The target is nitrogen regulatory protein P-II from Alphaproteobacteria, one of a family of signalling proteins that govern nitrogen metabolism. The site is mostly helical, with acidic side chains beside a patch of nonpolar ones.

Target sequence: MDSPLRKLTLVCPKSIQPTVLDTLDAIDPPLPGYTSHDGLGHGSSMDLASTAEKVKGAMKVFTVLMVLPENAIPLVLETIRQACPRRQISYWIEPVLDFGRLK

The binder is a nanobody of 125 residues, starting as: QVQLQESGGGLVQPGGSLRLSCAASGFTFRDYGLSWVRQAPGEGREWVSYISKRGFFKYYADSVKGRFTIARDNVKNTLYLLMDSLKSDDTAVYYCARAKIRANNGPLSLSADVWGQGTQVTVSS

In silico complex, binder last:
């Protein structure tokens, strides 16, 4: 019985984007792919690094979205944690009703 | 043909330094992570260090942290290991490997699908 599919979303400080993406690209077996986009994060517990971020109360972030089996998620999260120790990375997991490619 | 060729090994006194090089050919070097692996006489292989494809993630075994530096040049398709403060325990054949990260719940785990032939490093008085 295969593990059910889930959508994993990661929100990471923009400063660690190259490390996160290098790490995801290095994982074996290969991940099925991911989509990412830039954004601004708001919240009371954010790790604000620049003077401009401290004034705005917002931090530059990037978001990574992927659909993968539920049983792969803890392994991916642990690998990223080891590559980016002590960094603020938020994640959440959502059910996926269906997933495919239109050709 | 996919190949990795190590060089720069030799005999050095304790406390000395060496720089290992690994020339890659036959594949798109910048798309792959790379590792140095060593094997001492009568022992199994030990993962010494890893560097991700763009170099933003680096890993070192505890036995070499602070003494060894891994680097890559994606223009010259070359991997390096700068070894400082060498000890007799560093004596081994050093291999260059094309490596990936195995996702797991424990310590970081590596695997490799391409290996070089190795270069001997001997640290003795």
């Amino acid at each position: 019985m295969d593990s059910p599919l889930r959508k994993l979303t990661l929100v990471c400080p923009k400063s660690i984007q190259p490390t996160v993406l290098d790490t995801l690209d290095a994982i074996d077996p290969p991940l099925p792919g991911y989509t990412s986009h830039d954004g601004l994060g708001h919240g009371s517990s954010m790790d604000l690094a620049s003077t401009a971020e401290k004034v705005k109360g917002a931090m530059k972030v990037f978001t990574v979205l992927m659909v993968l089996p539920e049983n792969a998620i803890p392994l991916v999260l642990e690998t990223i944690r080891q590559a980016c120790p002590r960094r603020q990375i938020s994640y959440w997991i959502e059910p996926v009703l269906d997933f495919g490619r239109l050709k | 043909q996919v190949q990795l060729q190590e060089s720069g090994g030799g005999l050095v006194q304790p406390g000395g330094s060496l720089r290992l090089s690994c020339a890659a050919s036959g594949f798109t070097f910048r798309d792959y992570g790379l590792s140095w692996v060593r094997q001492a006489p009568g022992e199994g292989r030990e993962w010494v260090s890893y560097i991700s494809k763009r170099g933003f993630f680096k890993y070192y075994a505890d036995s070499v942290k602070g003494r060894f530096t891994i680097a890559r040049d994606n223009v010259k398709n070359t991997l390096y290991l700068l070894m400082d403060s060498l000890k007799s325990d560093d004596t081994a054949v050093y291999y260059c490997a094309r490596a990936k990260i195995r996702a797991n719940n424990g310590p970081l785990s590596l695997s490799a699908d391409v290996w070089g032939q190795g270069t001997q490093v001997t640290v003795s008085s």

Residues are numbered sequentially along each chain, not by an antibody scheme. At the start, the binder's CDR2 loop meets target Asp22 and Asp25, while its CDR3 loop reaches target Ala26, Asp28, Leu75 and Gln82. Every structure, gain, loss and tie here is computed rather than measured. Each variant swaps binder residues in the incumbent, the best design so far.

## Variant 1: positions 54 and 102

Q: Is the interaction likely to be reinforced by Arg54→Lys/Arg102→Leu?

A: No, it is predicted to be badly undermined. In the incumbent, Arg54 in CDR2 forms a salt bridge with target Asp22, and Arg102 in CDR3 forms one with target Asp28. Lysine keeps the charge but loses arginine's forked tip, and leucine is uncharged. The variant cannot be placed reliably, and either swap could be responsible.

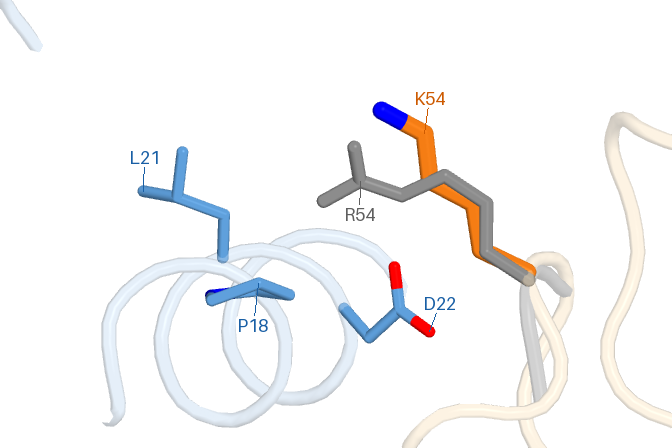
Arg54→Lys is overlaid on the incumbent's pose, with the old side chain gray, the new one orange and target Pro18, Leu21 and Asp22 blue. Dashes in these pictures mark polar contacts in a single prediction; the description keeps to bonds found in a majority of the models.

## Variant 2: positions 56 and 108

Q: Does Phe56→Ser/Leu108→Gln enhance binding?

A: No, it sharply reduces predicted binding. The incumbent's Phe56 rests against target Pro18 and Asp22, and its Leu108 has a backbone hydrogen bond with target Gln82. Both nonpolar side chains turn polar, but no dependable structure emerges to show which matters.

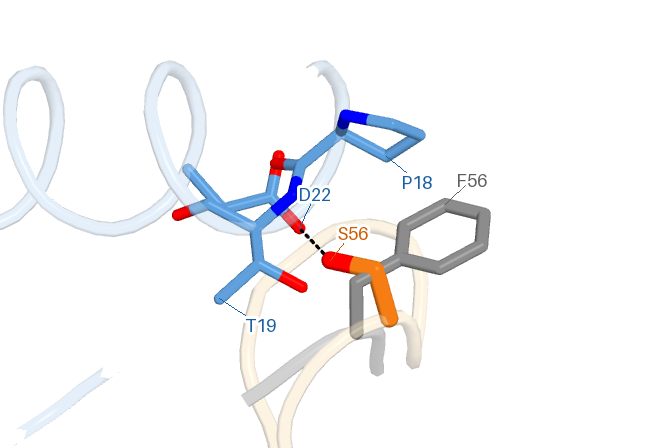
Phe56→Ser is shown with target Pro18, Thr19 and Asp22.

## Variant 3: positions 107 and 108

Q: Does Pro107→Asn/Leu108→Asn improve binding?

A: No, modelled binding is far worse. Binder Pro107 only grazes target Gln82, but its rigid ring may shape CDR3 for Leu108's hydrogen bond. With the variant's placement uncertain, that remains a guess.

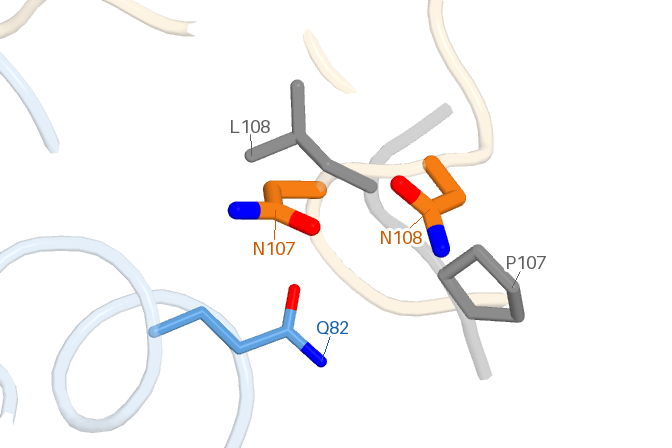
Pro107→Asn/Leu108→Asn appears beside target Gln82.

## Variant 4: positions 53 and 105

Q: Should I worry that Lys53→His/Asn105→Gly might wreck binding?

A: Yes, binding is predicted to worsen greatly, with no clear fit. Binder Lys53 forms a salt bridge with target Asp25, which a shorter, mostly neutral histidine probably cannot maintain. Binder Asn105 makes only faint contact, though glycine could loosen its loop.

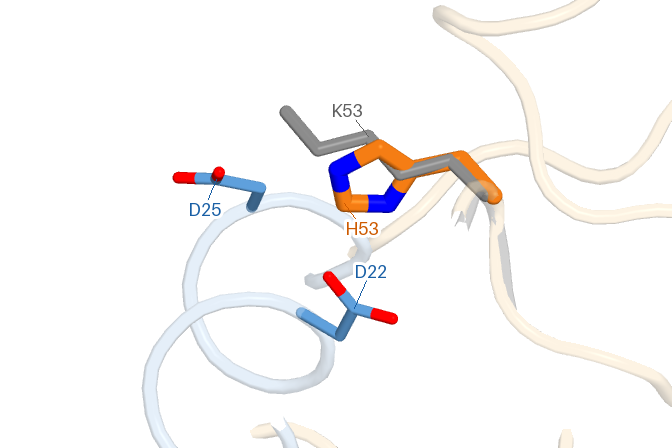
Lys53→His is overlaid on the incumbent's pose near target Asp22 and Asp25.

## Variant 5: positions 100 and 103

Q: Would Lys100→Ala/Ala103→Leu be a step backward?

A: No, the prediction is more like standing still. Alanine gives up most of Lys100's contact with target Asp28. The larger Leu103 keeps target Leu75 and adds Ile27, while binder Ile101 gains target Ile27 and Thr79. The loss and the added packing may cancel, and the incumbent stays.

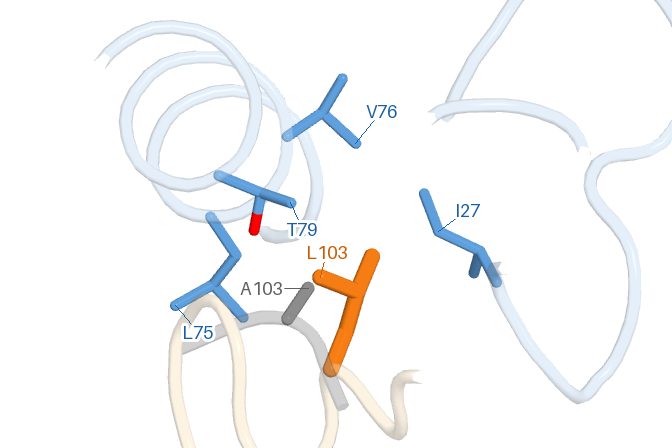
Ala103→Leu is shown among target Ile27, Leu75, Val76 and Thr79.

## Variant 6: positions 102 and 103

Q: What is your best estimate: does Arg102→Asn/Ala103→Ser strengthen, weaken or preserve binding?

A: It weakens binding greatly, by this estimate. The binder loses the charge that pairs with target Asp28, and a hydroxyl appears where Ala103 meets nonpolar target Leu75. That mismatch may be costly, but there is no trustworthy structure to check.

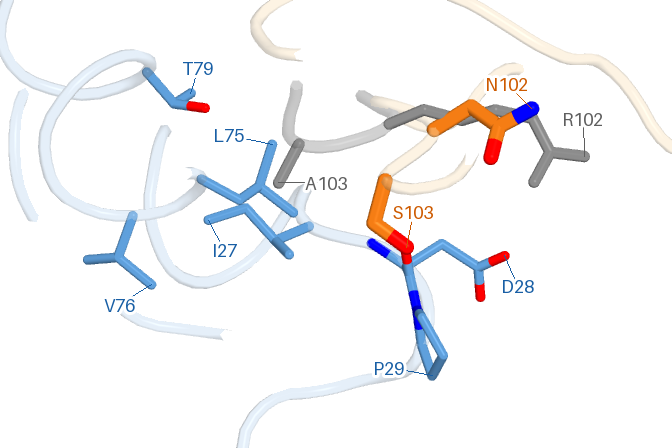
Arg102→Asn/Ala103→Ser is drawn with target residues including Ile27, Asp28 and Leu75.

## Variant 7: positions 54 and 100

Q: Is Arg54→Ser/Lys100→Ser likely to reinforce the interaction?

A: No, it is expected to undermine it severely, leaving the pose unresolved. Binder Arg54 and Lys100 meet target Asp22 and Asp28, respectively. Short, neutral serines probably suit this acidic surface less well.

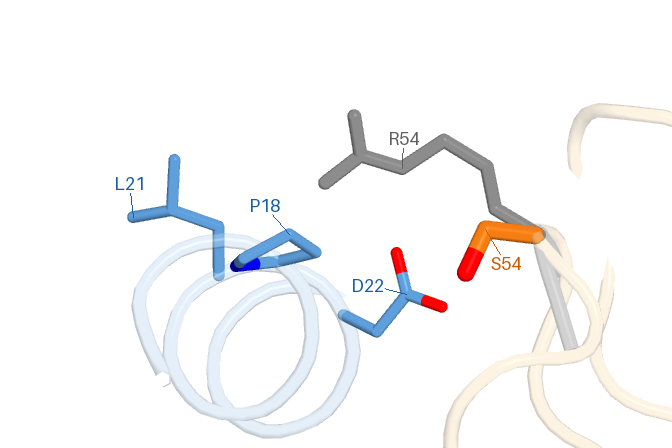
Arg54→Ser is overlaid on the incumbent's pose by target Pro18, Leu21 and Asp22.

## Variant 8: positions 52 and 104

Q: Does Ser52→Tyr/Asn104→Leu enhance binding?

A: No, computed binding drops steeply, and no convincing fit emerges. Binder Ser52 hydrogen bonds to target Asp22 at close quarters, where a tyrosine ring may not fit. Binder Asn104 only brushes target Leu75, Glu78 and Thr79, but its swap could contribute too.

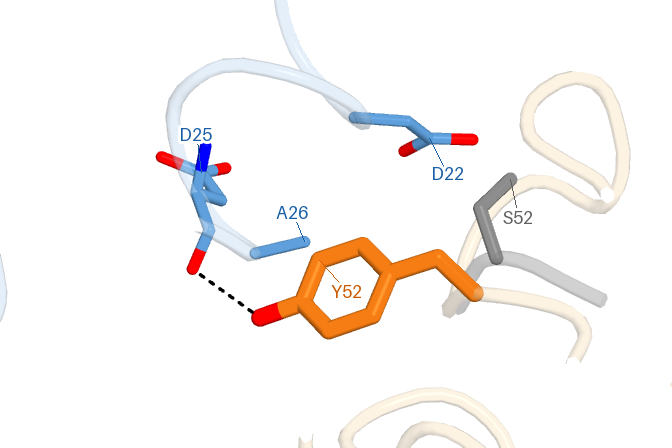
Ser52→Tyr is shown with target Asp22, Asp25 and Ala26.

## Variant 9: positions 57 and 102

Q: Does Phe57→Leu/Arg102→Tyr improve binding?

A: No, it makes predicted binding worse. Binder Leu57 retains contact with target Ala83 and adds Thr23, and binder Leu108 picks up target Thr79. But Tyr102 hardly reaches target Asp28, and the lost salt bridge may outweigh the extra packing.

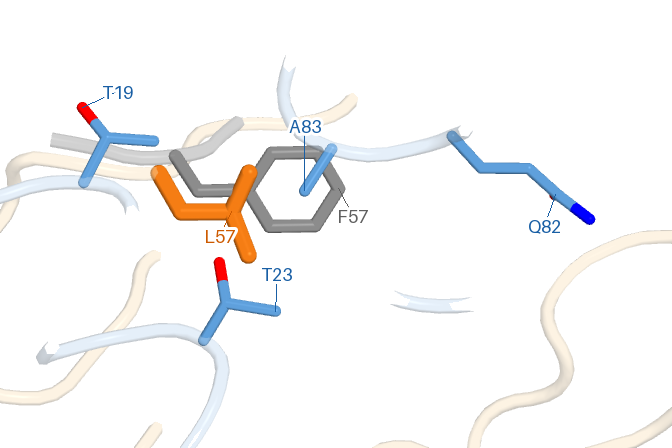
Phe57→Leu appears with target Thr19, Thr23, Gln82 and Ala83.

## Variant 10: positions 52 and 100

Q: I'm worried Ser52→Asn/Lys100→Phe might wreck binding. Should I be?

A: Yes, a large loss is predicted, with no reliable pose. Asparagine may be too big to reproduce Ser52's hydrogen bond to target Asp22, while phenylalanine offers charged target Asp28 an oily ring in place of lysine.

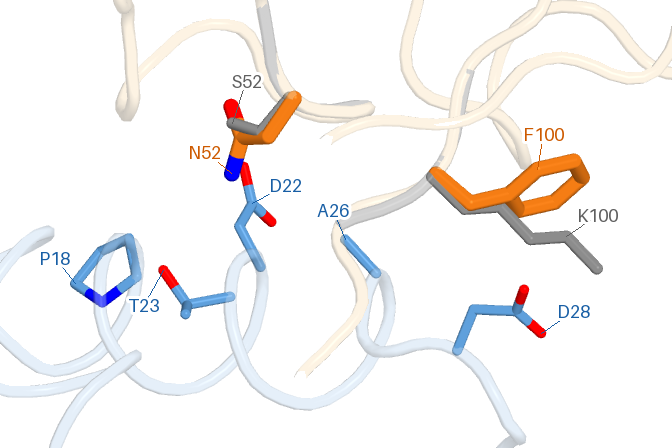
Ser52→Asn/Lys100→Phe is overlaid on the incumbent's pose near target Asp22, Ala26 and Asp28.

## Variant 11: positions 105 and 106

Q: Would Asn105→Ser/Gly106→Gln set this binder back?

A: Yes, modelled binding worsens. Position 105 stays peripheral, but Gln106 loses glycine's backbone hydrogen bond with target Gln82, even as binder Ile101 gains target Thr79. Glycine may allow a turn that glutamine resists.

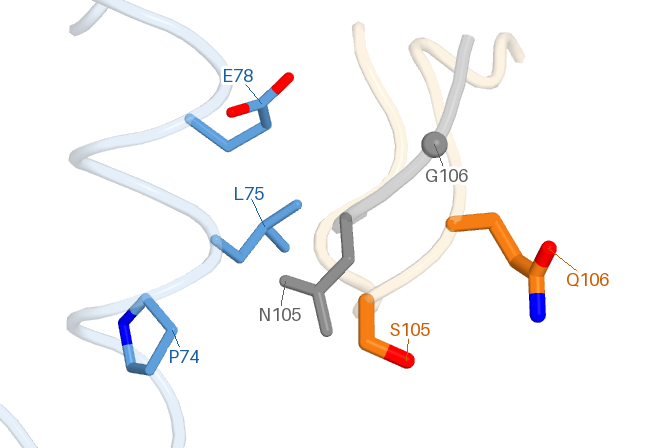
Asn105→Ser/Gly106→Gln is shown with target Pro74, Leu75 and Glu78.

## Variant 12: positions 56 and 111

Q: Would you expect Phe56→Gly/Ser111→Thr to strengthen, weaken or preserve binding?

A: It strengthens binding, by this estimate, and becomes the incumbent. Gly56 gives up the ring's packing but keeps the backbone hydrogen bonds with target Thr19 and Asp22. Binder Arg54 adds a salt bridge to target Asp25, and binder Asn105 settles against target Leu75. Thr111, like serine, only skims target Asp28. Glycine may let CDR2 sit better, though neither swap is tested alone.

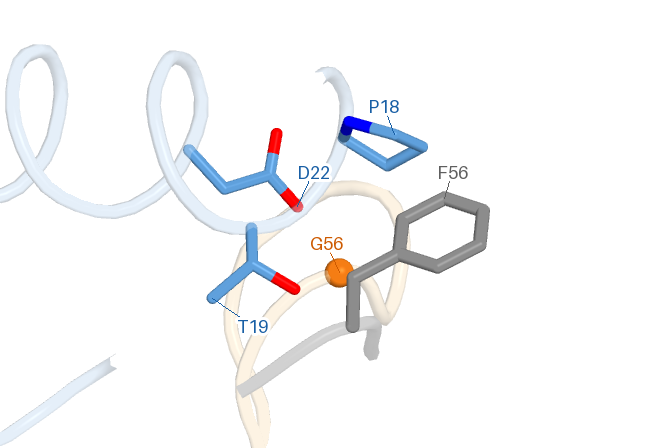
Phe56→Gly appears beside target Pro18, Thr19 and Asp22.

## Variant 13: positions 53 and 105

Q: Is the interaction likely to be reinforced by Lys53→Phe/Asn105→Ser?

A: No, it is heavily undermined in the prediction, and the fit becomes uncertain. Phenylalanine cannot form Lys53's salt bridge with target Asp25, and serine may fall short of target Leu75. As in variant 4, the lost charge is a plausible cause.

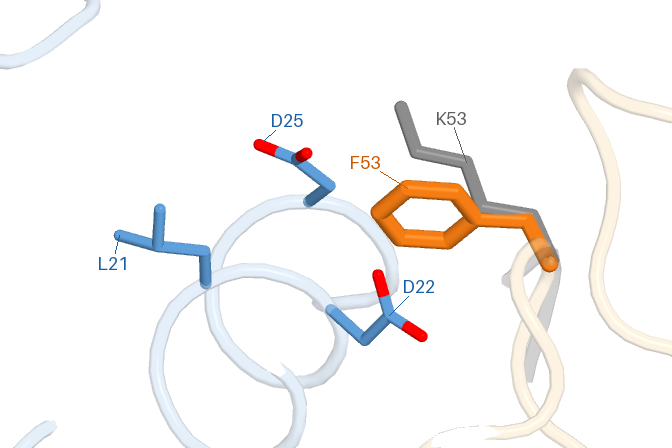
Lys53→Phe is overlaid on the incumbent's pose by target Leu21, Asp22 and Asp25.

## Variant 14: positions 106 and 108

Q: Does Gly106→Thr/Leu108→Asn enhance binding?

A: No, it reduces predicted binding. Both positions let go of target Gln82, and the binder shifts. Its Lys100 loses packing and a salt bridge with target Asp28, and its Ile101 loses a backbone hydrogen bond with target Ala26. Binder Arg54 gains packing against target Pro18, Leu21 and Asp22, apparently too little to compensate.

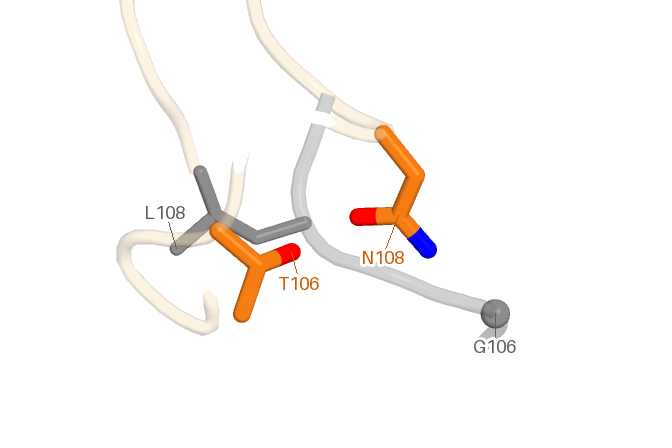
Gly106→Thr/Leu108→Asn is shown with the old binder overlaid on the new pose.

## Variant 15: positions 57 and 102

Q: Does Phe57→Leu/Arg102→Asn improve binding?

A: Yes, predicted binding improves, and both swaps carry forward. Position 57 trades target Thr19 and Ala83 for Asp22. In this incumbent Arg102 scarcely reaches target Asp28, so there seems little to lose, and the compact Asn102 nestles against it. The binder shifts, with the same gains at Arg54 and losses at Lys100 and Ile101 as in variant 14, so those alone cannot explain the result. Each swap also appears in a losing variant (6 and 9), suggesting that its value depends on the surrounding sequence.

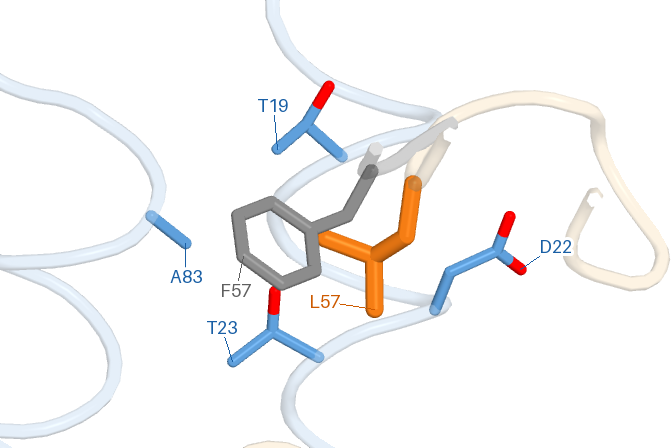
Phe57→Leu is drawn with target Thr19, Asp22, Thr23 and Ala83.

## Variant 16: positions 56 and 57

Q: Would Gly56→Leu/Leu57→Phe be a step backward?

A: Yes, computed binding worsens greatly, with no credible pose. Binder Gly56 and Leu57 both lie against target Asp22, and enlarging them together may crowd the loop and disturb its backbone hydrogen bonds.

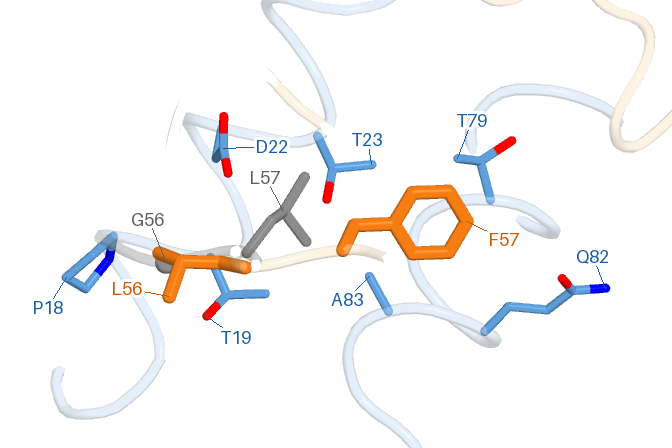
Gly56→Leu/Leu57→Phe appears with target residues including Thr19, Asp22 and Ala83.

## What this target wants

The best design is variant 15, which carries Phe56→Gly/Phe57→Leu/Arg102→Asn/Ser111→Thr. It is predicted to bind far better than the start, with a confidently modelled interface.

Final sequence: QVQLQESGGGLVQPGGSLRLSCAASGFTFRDYGLSWVRQAPGEGREWVSYISKRGGLKYYADSVKGRFTIARDNVKNTLYLLMDSLKSDDTAVYYCARAKINANNGPLSLTADVWGQGTQVTVSS

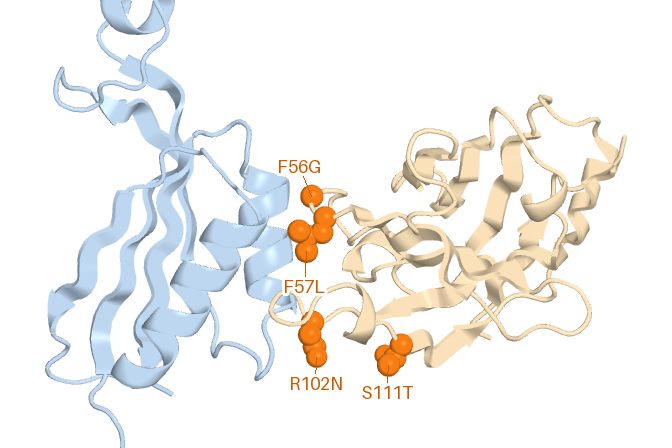
The final complex shows the target in pale blue and the binder in pale orange, with side chains changed from the start as orange spheres.

The predictions favor a CDR2 built around target Asp22 and Asp25: a small hydrogen-bonding Ser52, positive Lys53 and Arg54, and backbone hydrogen bonds from Gly55 and Gly56, with a medium-sized nonpolar Leu57 alongside.

In CDR3, they favor compact side chains. Asn102 lies against target Asp28, and Ala103 touches target Thr23 and pairs backbones with target Ala26. Asn104 hydrogen bonds to the backbone of target Asp28 while resting on target Leu75 and Thr79.

They argue against losing charge at binder positions 53 and 54, enlarging Ser52 or Gly106, or adding bulk at 56 and 57 together. Because every variant pairs two swaps, these preferences are inferences, and a swap that loses in one setting may deserve another try in a different one.